Biochemist: The target is a virion structural protein from Bacteroidota, possibly just one domain of it, and the design is a 64-residue minibinder.

Target sequence: MAETRIRLDKQIQKASKVNQFPLSDANGELQYADLNGVIKAGETLTRLDSVEIVGGDLIIKYTAEDGQQQVRSTKLQINQTDINVADAKLENPSAGVYRLLLTETDGTTYPVDLSALLAVVTSNTNYITLSGNGTPGTPLRADPTTAFFNLIPKVLDNLNDCTVTNALIDEQAAKPGDVVLVWDRDMKQWVPRSSSSMDNYREITETFPDLRAGNIAPLQYRINQLVPQSIKVFRNGLRQLLGVDYTLGRQGEPDTNEIVFSVPFKDSYPETIIVDYRPLPNAVLA

Starting binder: GLSDMTIEELLAEISATNEAYREAKEAAERGDPGAKQRVREANRRIIQLILALITAIIEEIINS

Structure prediction before any mutation:
Amino acid sequence: MAETRIRLDKQIQKASKVNQFPLSDANGELQYADLNGVIKAGETLTRLDSVEIVGGDLIIKYTAEDGQQQVRSTKLQINQTDINVADAKLENPSAGVYRLLLTETDGTTYPVDLSALLAVVTSNTNYITLSGNGTPGTPLRADPTTAFFNLIPKVLDNLNDCTVTNALIDEQAAKPGDVVLVWDRDMKQWVPRSSSSMDNYREITETFPDLRAGNIAPLQYRINQLVPQSIKVFRNGLRQLLGVDYTLGRQGEPDTNEIVFSVPFKDSYPETIIVDYRPLPNAVLA
Amino acid sequence: GLSDMTIEELLAEISATNEAYREAKEAAERGDPGAKQRVREANRRIIQLILALITAIIEEIINS
């Protein structure tokens, strides 16, 4: 299947990887960016690594947003042996669930829910659902919604400048030829039409087998509704010359259906006139 | 409540409650009425204060 790309001179190159999207850089120039890379650049998370109480010091280790490991030490101003606290521990028992567990020397525990503080909060729009917490096991992701997909045209008739319904296609497909899209200038729409109804040749032959009076052969169509230069006139088998042997229409009446001969028909013998022509696609009978 | 206290306030309250714990413990050794209950109350208060302190420090780290 052919792939169509929009190019702006040499400023936009073909994407080199799947899921790339053109973005403006700091200089206002378009560059390709990985969609996943754009998501990650908006995600900067401090990660809590451990919590401990050692010798009356509260020790918290964490990884800062820049990836550097940090230690926060705080003196409690108590002797750990004076108070029954033996341990503090950070737990992450499942995705999005974080708790601090404080343990007394007798084994008694006090859990504190830290999930609202440590969990990544996501917000959805009408078109995009965000999920995940930014961890390797539960990475952040963006999923289009049904509302997003409803914005994408799925049939030609969804486009503002197309009127292409199944009924219109079926109507044209019942005719010989292919169904093609054509620009209708009055509707300002792309519409289906049969190729046979466009510039298809319908050659018509009218025969006047026994003309004996006058000088006119009246056609089924007006002259202004025929393909120009398609008209061939034969008189008793002899090809006639436009402007010498006949004219198209009566003088002063440009919208007639008449072949007008310079030499009248004679009563003395039958004259056979044959006229071949092609009517325009929308020609109507005179 | 405890969630409203600064880290400095929590540390000061831990120190004050630890002193109350020591005083209650000495009184309980003398057999003073109600001293054992005061020991238990001081210990629970210190546990609550340590949990609030750890939470406050974590919040500061996350929001820095």

Where does the binder sit?

Structural biologist: On a largely hydrophobic surface of strands, bordered by loops and helices. The binder's second helix covers most of it, while its first runs beside the target from Thr74 to Asp82. Every structure and change in binding here is a prediction, not a measurement.

Biochemist: The first candidate swaps asparagine 43 to proline, leucine 53 to proline and glutamate 59 to arginine. Is complex formation favoured or disfavoured?

Structural biologist: Strongly disfavoured in the prediction. On the starting binder's second helix, Asn43 hydrogen-bonds to target Glu104, Leu53 meets target Leu58, and Glu59 rests on target Leu117. The candidate cannot be placed reliably. Prolines probably disrupt the helix, though no swap is tested alone.

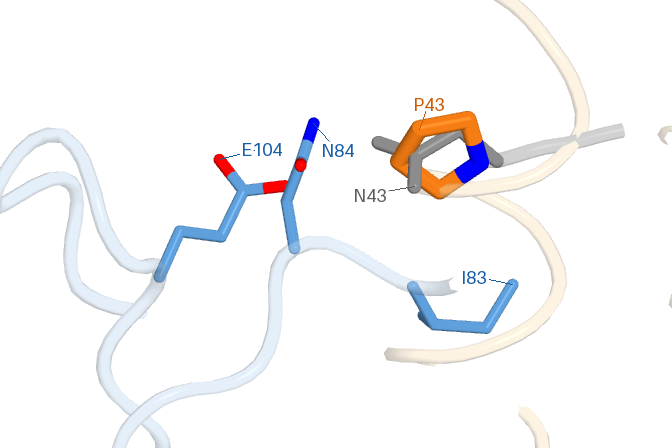
Asparagine 43 to proline, overlaid on the earlier pose, with the old side chain gray, the new one orange and target Ile83, Asn84 and Glu104 blue. In every panel, a dashed line is a polar contact in that particular model; a bond that most other predictions lack is treated as absent in the text.

Biochemist: What's the binding outcome of isoleucine 61 to glutamine?

Structural biologist: A large predicted reduction. Ile61, late in the second helix, lies against target Tyr62. With glutamine, no dependable arrangement emerges, perhaps because a polar amide is costly to bury there.

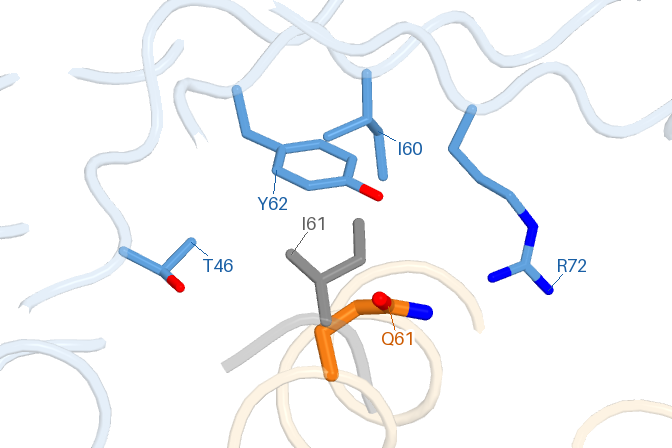
Isoleucine 61 to glutamine, overlaid on the earlier pose near target Ile60, Tyr62 and Arg72.

Biochemist: Tell me plainly whether asparagine 18 to tyrosine helps or harms binding.

Structural biologist: It harms predicted binding severely. Asn18, in the first helix, touches target Ile78. The ring may be too bulky there, but the candidate's placement is too uncertain to tell.

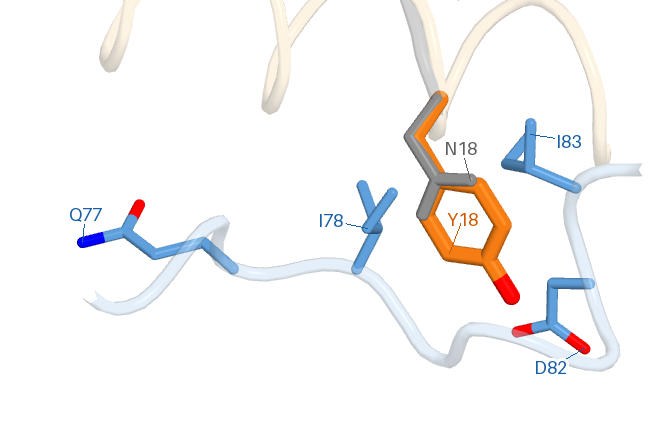
Asparagine 18 to tyrosine, overlaid on the earlier pose near target Gln77, Ile78 and Asp82.

Biochemist: Is the complex favoured or disfavoured by tyrosine 21 to leucine, isoleucine 47 to valine and glutamate 60 to arginine?

Structural biologist: Heavily disfavoured, as modelled, so the starting design stays. Binder Tyr21 leans on target Asp82 and hydrogen-bonds to its backbone, Ile47 nestles among target Leu102, Glu104 and Tyr110, and Glu60 forms a salt bridge with target Arg72. No trustworthy structure shows the new contacts. Charge repulsion and lost packing could both contribute.

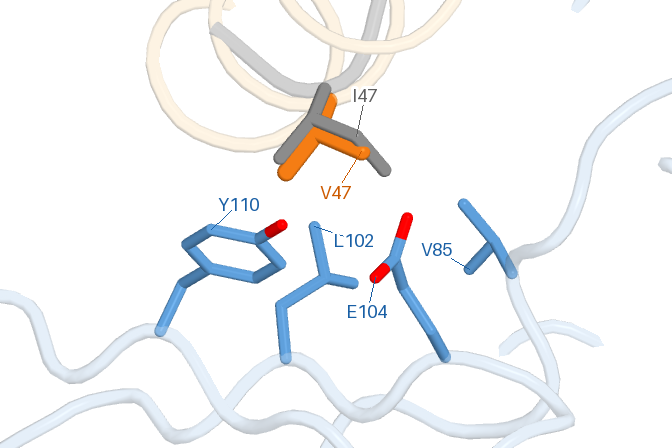
Isoleucine 47 to valine, overlaid on the earlier pose near target Leu102, Glu104 and Tyr110.

Biochemist: What's the outcome of isoleucine 14 to methionine, isoleucine 47 to arginine and leucine 51 to isoleucine?

Structural biologist: An improvement in predicted binding. In the first helix, Ile14 only grazes target Leu76 and Ile78, whereas the longer Met14 settles against both and Gln77. Arg47 gives up target Leu102 but forms a salt bridge with Glu104 and a hydrogen bond to Tyr110. Ile51 keeps target Leu102 and Val112 while losing Tyr110. Binder Asn43 also loses its bond to target Glu104. No single swap can take the credit, and all three enter the best design so far.

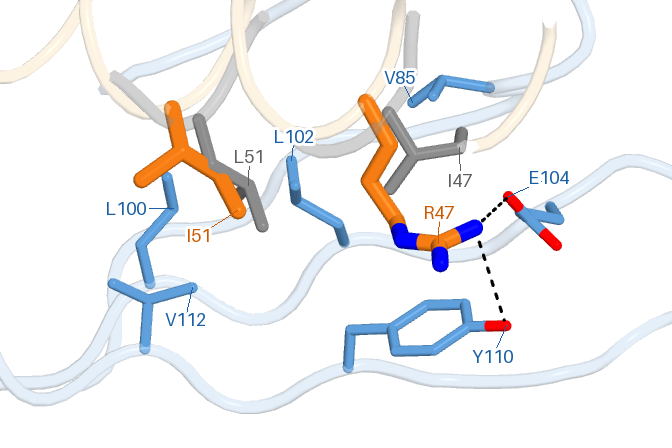
Isoleucine 47 to arginine and leucine 51 to isoleucine, with target Leu102, Glu104, Tyr110 and Val112.

Biochemist: Does arginine 22 to lysine help or harm?

Structural biologist: Neither, really, in the prediction. Arg22, on the first helix, skims target Asn79 and Asp82, and lysine skims only Asn79. Keeping the charge at such a peripheral position plausibly changes little. Arginine stays.

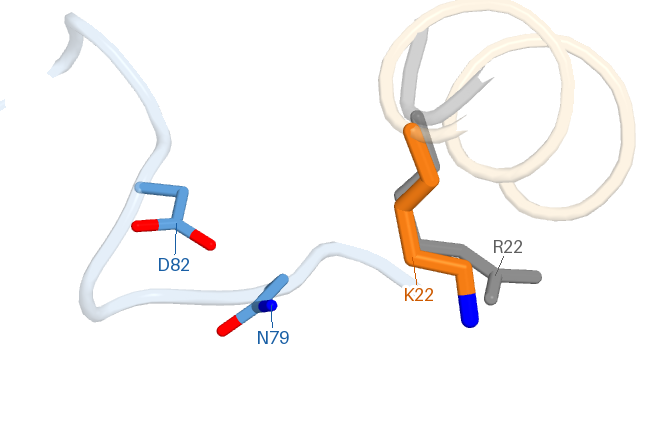
Arginine 22 to lysine, beside target Asn79 and Asp82.

Biochemist: Is complex formation favoured or disfavoured by serine 15 to valine?

Structural biologist: Neither; predicted formation is essentially unaffected. Either side chain rests on target Gln77 from the first helix. Binder Leu11 and Asn18 gain contacts while Met14 loses target Gln77, possibly an even trade. Serine stays.

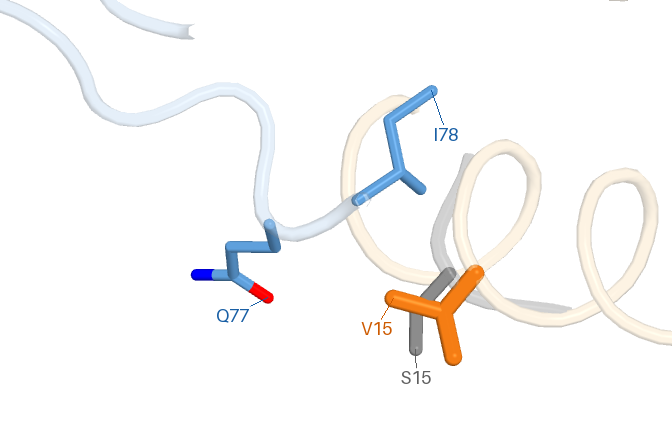
Serine 15 to valine, beside target Gln77 and Ile78.

Biochemist: What comes of asparagine 18 to isoleucine, isoleucine 50 to glutamine and glutamate 59 to valine?

Structural biologist: A large reduction in computed binding. Binder position 18 moves from target Ile78 to Gln77. In the second helix, Gln50 keeps isoleucine's contact with target Val85, reaches Ile78, and hydrogen-bonds to Asn84 and the Val85 backbone. Val59 still meets target Leu117. But the binder shifts, pulling Leu11 off target Thr74 and Gln77, and Met14 off target Leu76. The new bonds may not repay those losses, though the blame cannot be divided among the swaps.

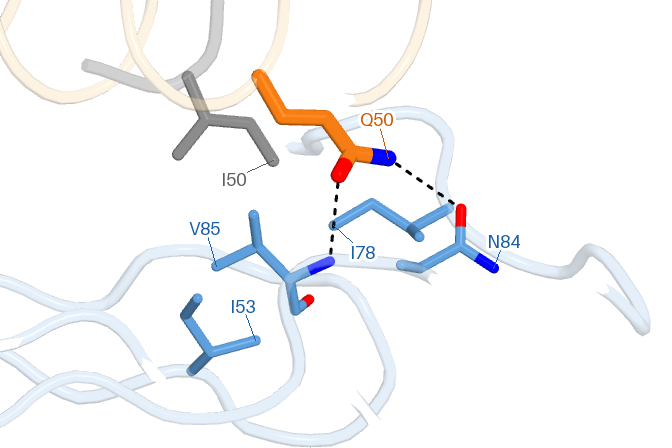
Isoleucine 50 to glutamine, with target Ile78, Asn84 and Val85.

Biochemist: Tell me whether isoleucine 62 to methionine helps or harms.

Structural biologist: Neither, by the prediction. Near the binder's end, Ile62 now just brushes target Leu117 and Leu118, while methionine reaches target Thr46. That contact at the rim seems to add little, so isoleucine remains.

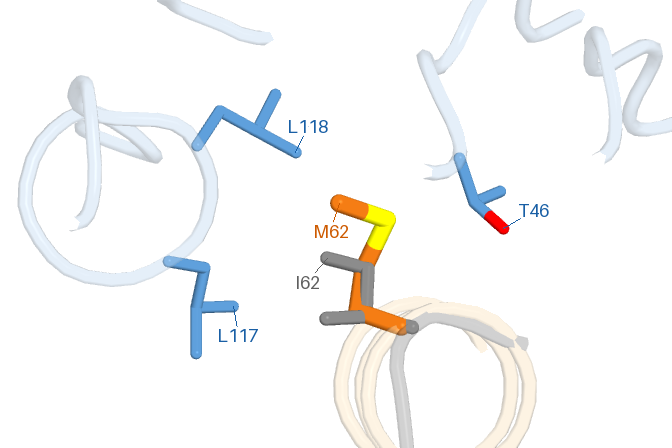
Isoleucine 62 to methionine, with target Thr46, Leu117 and Leu118.

Biochemist: Does isoleucine 61 to valine favour or disfavour the complex?

Structural biologist: It is predicted to disfavour it. In the best design so far, Ile61 fits against target Ile60, Tyr62 and Arg72, but the shorter valine retains only Tyr62. Together with the glutamine result, this suggests the position needs both reach and hydrophobicity.

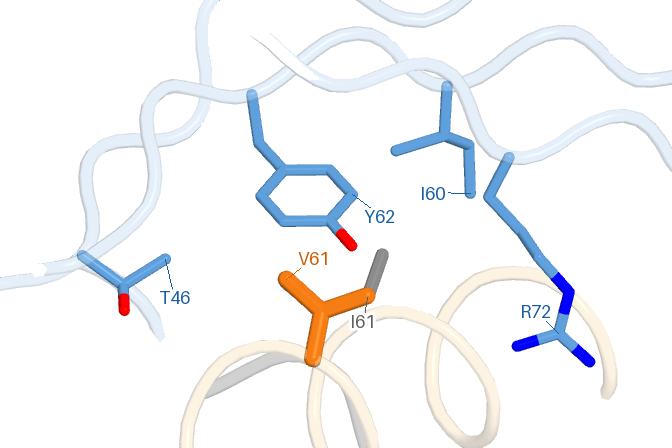
Isoleucine 61 to valine, with target Ile60, Tyr62 and Arg72.

Biochemist: What's the binding outcome of isoleucine 50 to phenylalanine?

Structural biologist: A predicted reduction. The ring keeps target Val85 and adds Ile53 and Leu76, but binder Met14 loses target Leu76 and Gln77, and binder Leu11 slides from Gln77 to Leu76. Phenylalanine may win its contacts by crowding the first helix.

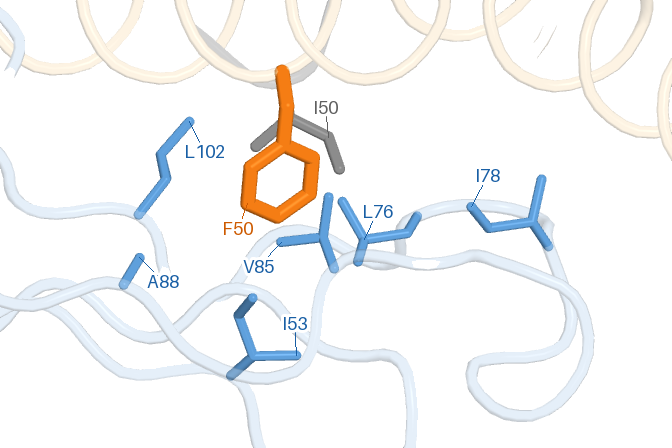
Isoleucine 50 to phenylalanine, with target Ile53, Leu76 and Val85.

Biochemist: Plainly, does threonine 55 to isoleucine help or harm?

Structural biologist: It helps predicted binding. Thr55, in the second helix, scarcely reaches target Leu114 and Leu117, whereas isoleucine sits against Leu114. Replacing a hydroxyl with more hydrocarbon probably suits this leucine patch. This candidate becomes the best design so far.

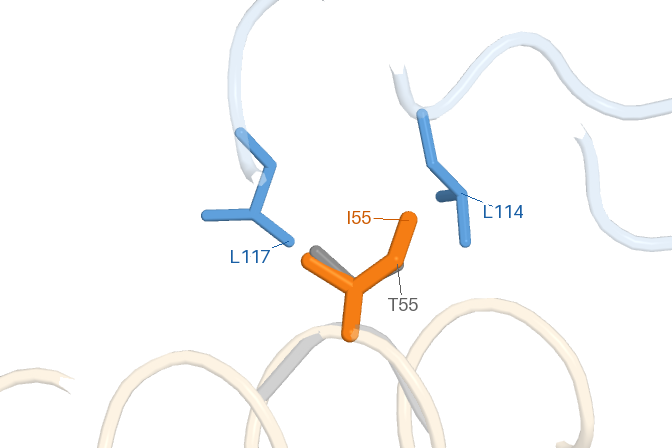
Threonine 55 to isoleucine, beside target Leu114 and Leu117.

Biochemist: Is the complex favoured or disfavoured by tyrosine 21 to phenylalanine?

Structural biologist: Neither, as modelled. Both rings lie on target Asp82, and binder Asn18 gains hydrogen bonds to that residue and the target's Asn79 backbone. The hydroxyl looks dispensable, but tyrosine stays.

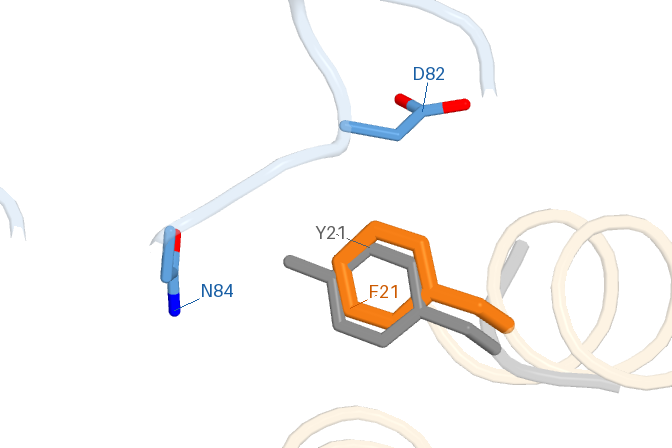
Tyrosine 21 to phenylalanine, beside target Asp82 and Asn84.

Biochemist: What's the outcome of isoleucine 54 to tyrosine?

Structural biologist: No meaningful shift in predicted binding. From the second helix, Ile54 contacts target Val51, Leu58 and Leu100. Tyrosine keeps those, adds Ile60 and Ala88, and hydrogen-bonds to the target's Glu52 backbone. Meanwhile, binder Asn43 loses a hydrogen bond to target Asn84, and Ile62 leaves target Leu117. Gains and losses may cancel, and isoleucine remains.

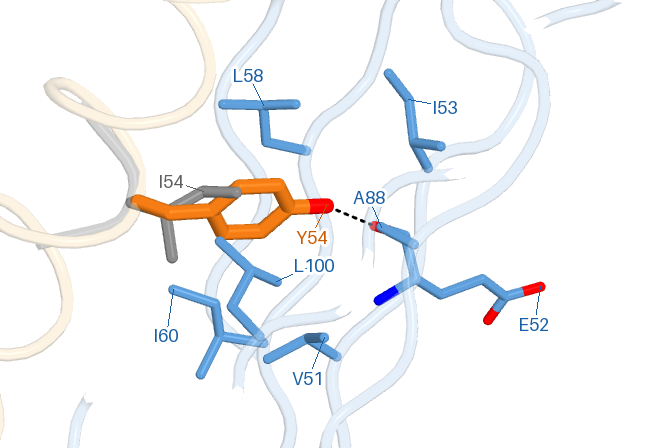
Isoleucine 54 to tyrosine, with target Val51, Glu52, Leu58 and Leu100.

Biochemist: Tell me whether arginine 47 to isoleucine helps or harms.

Structural biologist: It helps, the prediction says, and is kept. Restoring isoleucine sacrifices the salt bridge to target Glu104 and the hydrogen bond to Tyr110, yet it still presses against both residues. Binder Ser15 gains a backbone hydrogen bond with target Gln77, and Asn18 bonds to target Asp82 and the Asn79 backbone, although binder Ile50 loses target Val85. A compact hydrophobic residue may seat the binder better, which suggests the earlier triple swap succeeds despite its arginine.

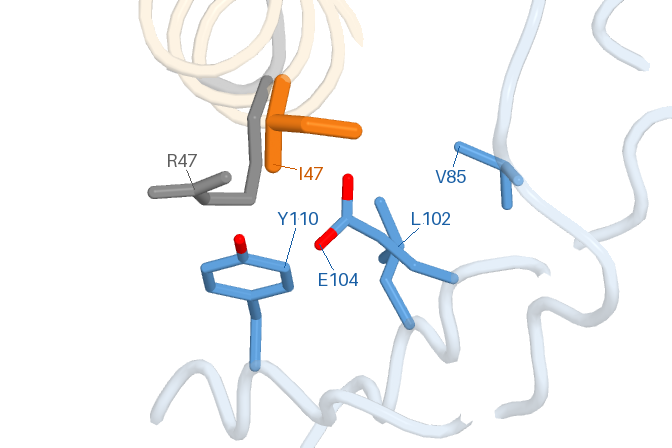
Arginine 47 to isoleucine, with target Leu102, Glu104 and Tyr110.

Biochemist: Which design is best overall?

Structural biologist: That last candidate: GLSDMTIEELLAEMSATNEAYREAKEAAERGDPGAKQRVREANRRIIQLIIALIIAIIEEIINS

It carries isoleucine 14 to methionine, leucine 51 to isoleucine and threonine 55 to isoleucine. Its predicted binding is far better than the starting design's, and its interface is modelled with confidence.

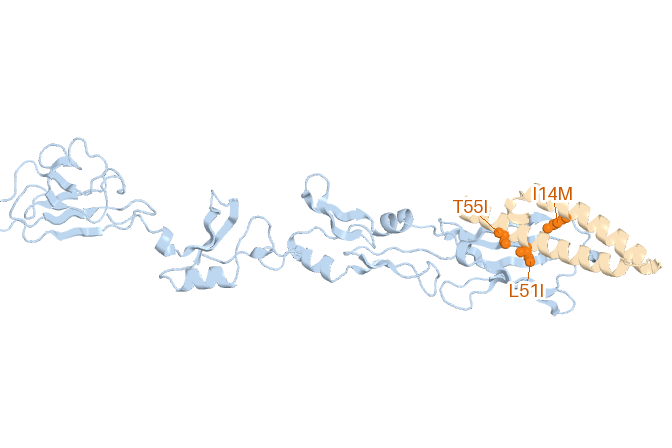
The whole final complex, with the target pale blue, the binder pale orange and side chains that differ from the start as orange spheres.

Biochemist: So what does this target want from a binder?

Structural biologist: The predictions favour an aliphatic face on the second helix: Ile47 against target Glu104 and Tyr110, Ile51 against Leu102 and Val112, Ile54 among Val51, Leu58 and Leu100, and Ile61 against Ile60 and Tyr62. Binder position 54 also tolerates tyrosine. Isoleucine beats threonine at 55, although its contact with target Leu114 is not evident in the final model. Binder Ile57 and Ile58 extend the face, and Glu60 pairs with target Arg72, but none of these is tested alone.

On the first helix, the favoured design lays Met14 along target Leu76 to Ile78, with a small polar residue at binder position 18 and an aromatic ring at 21 beside target Asp82. The swaps tried at binder positions 15, 22 and 62 matter little.

The predictions argue against a shorter or polar side chain at binder position 61, tyrosine at 18, phenylalanine at 50 and arginine at 47. Helix prolines and a positive charge at 60 are suspect too, though only from combined swaps. Overall, they favour side chains that let both helices stay seated, since extra contacts at one position can cost contacts elsewhere.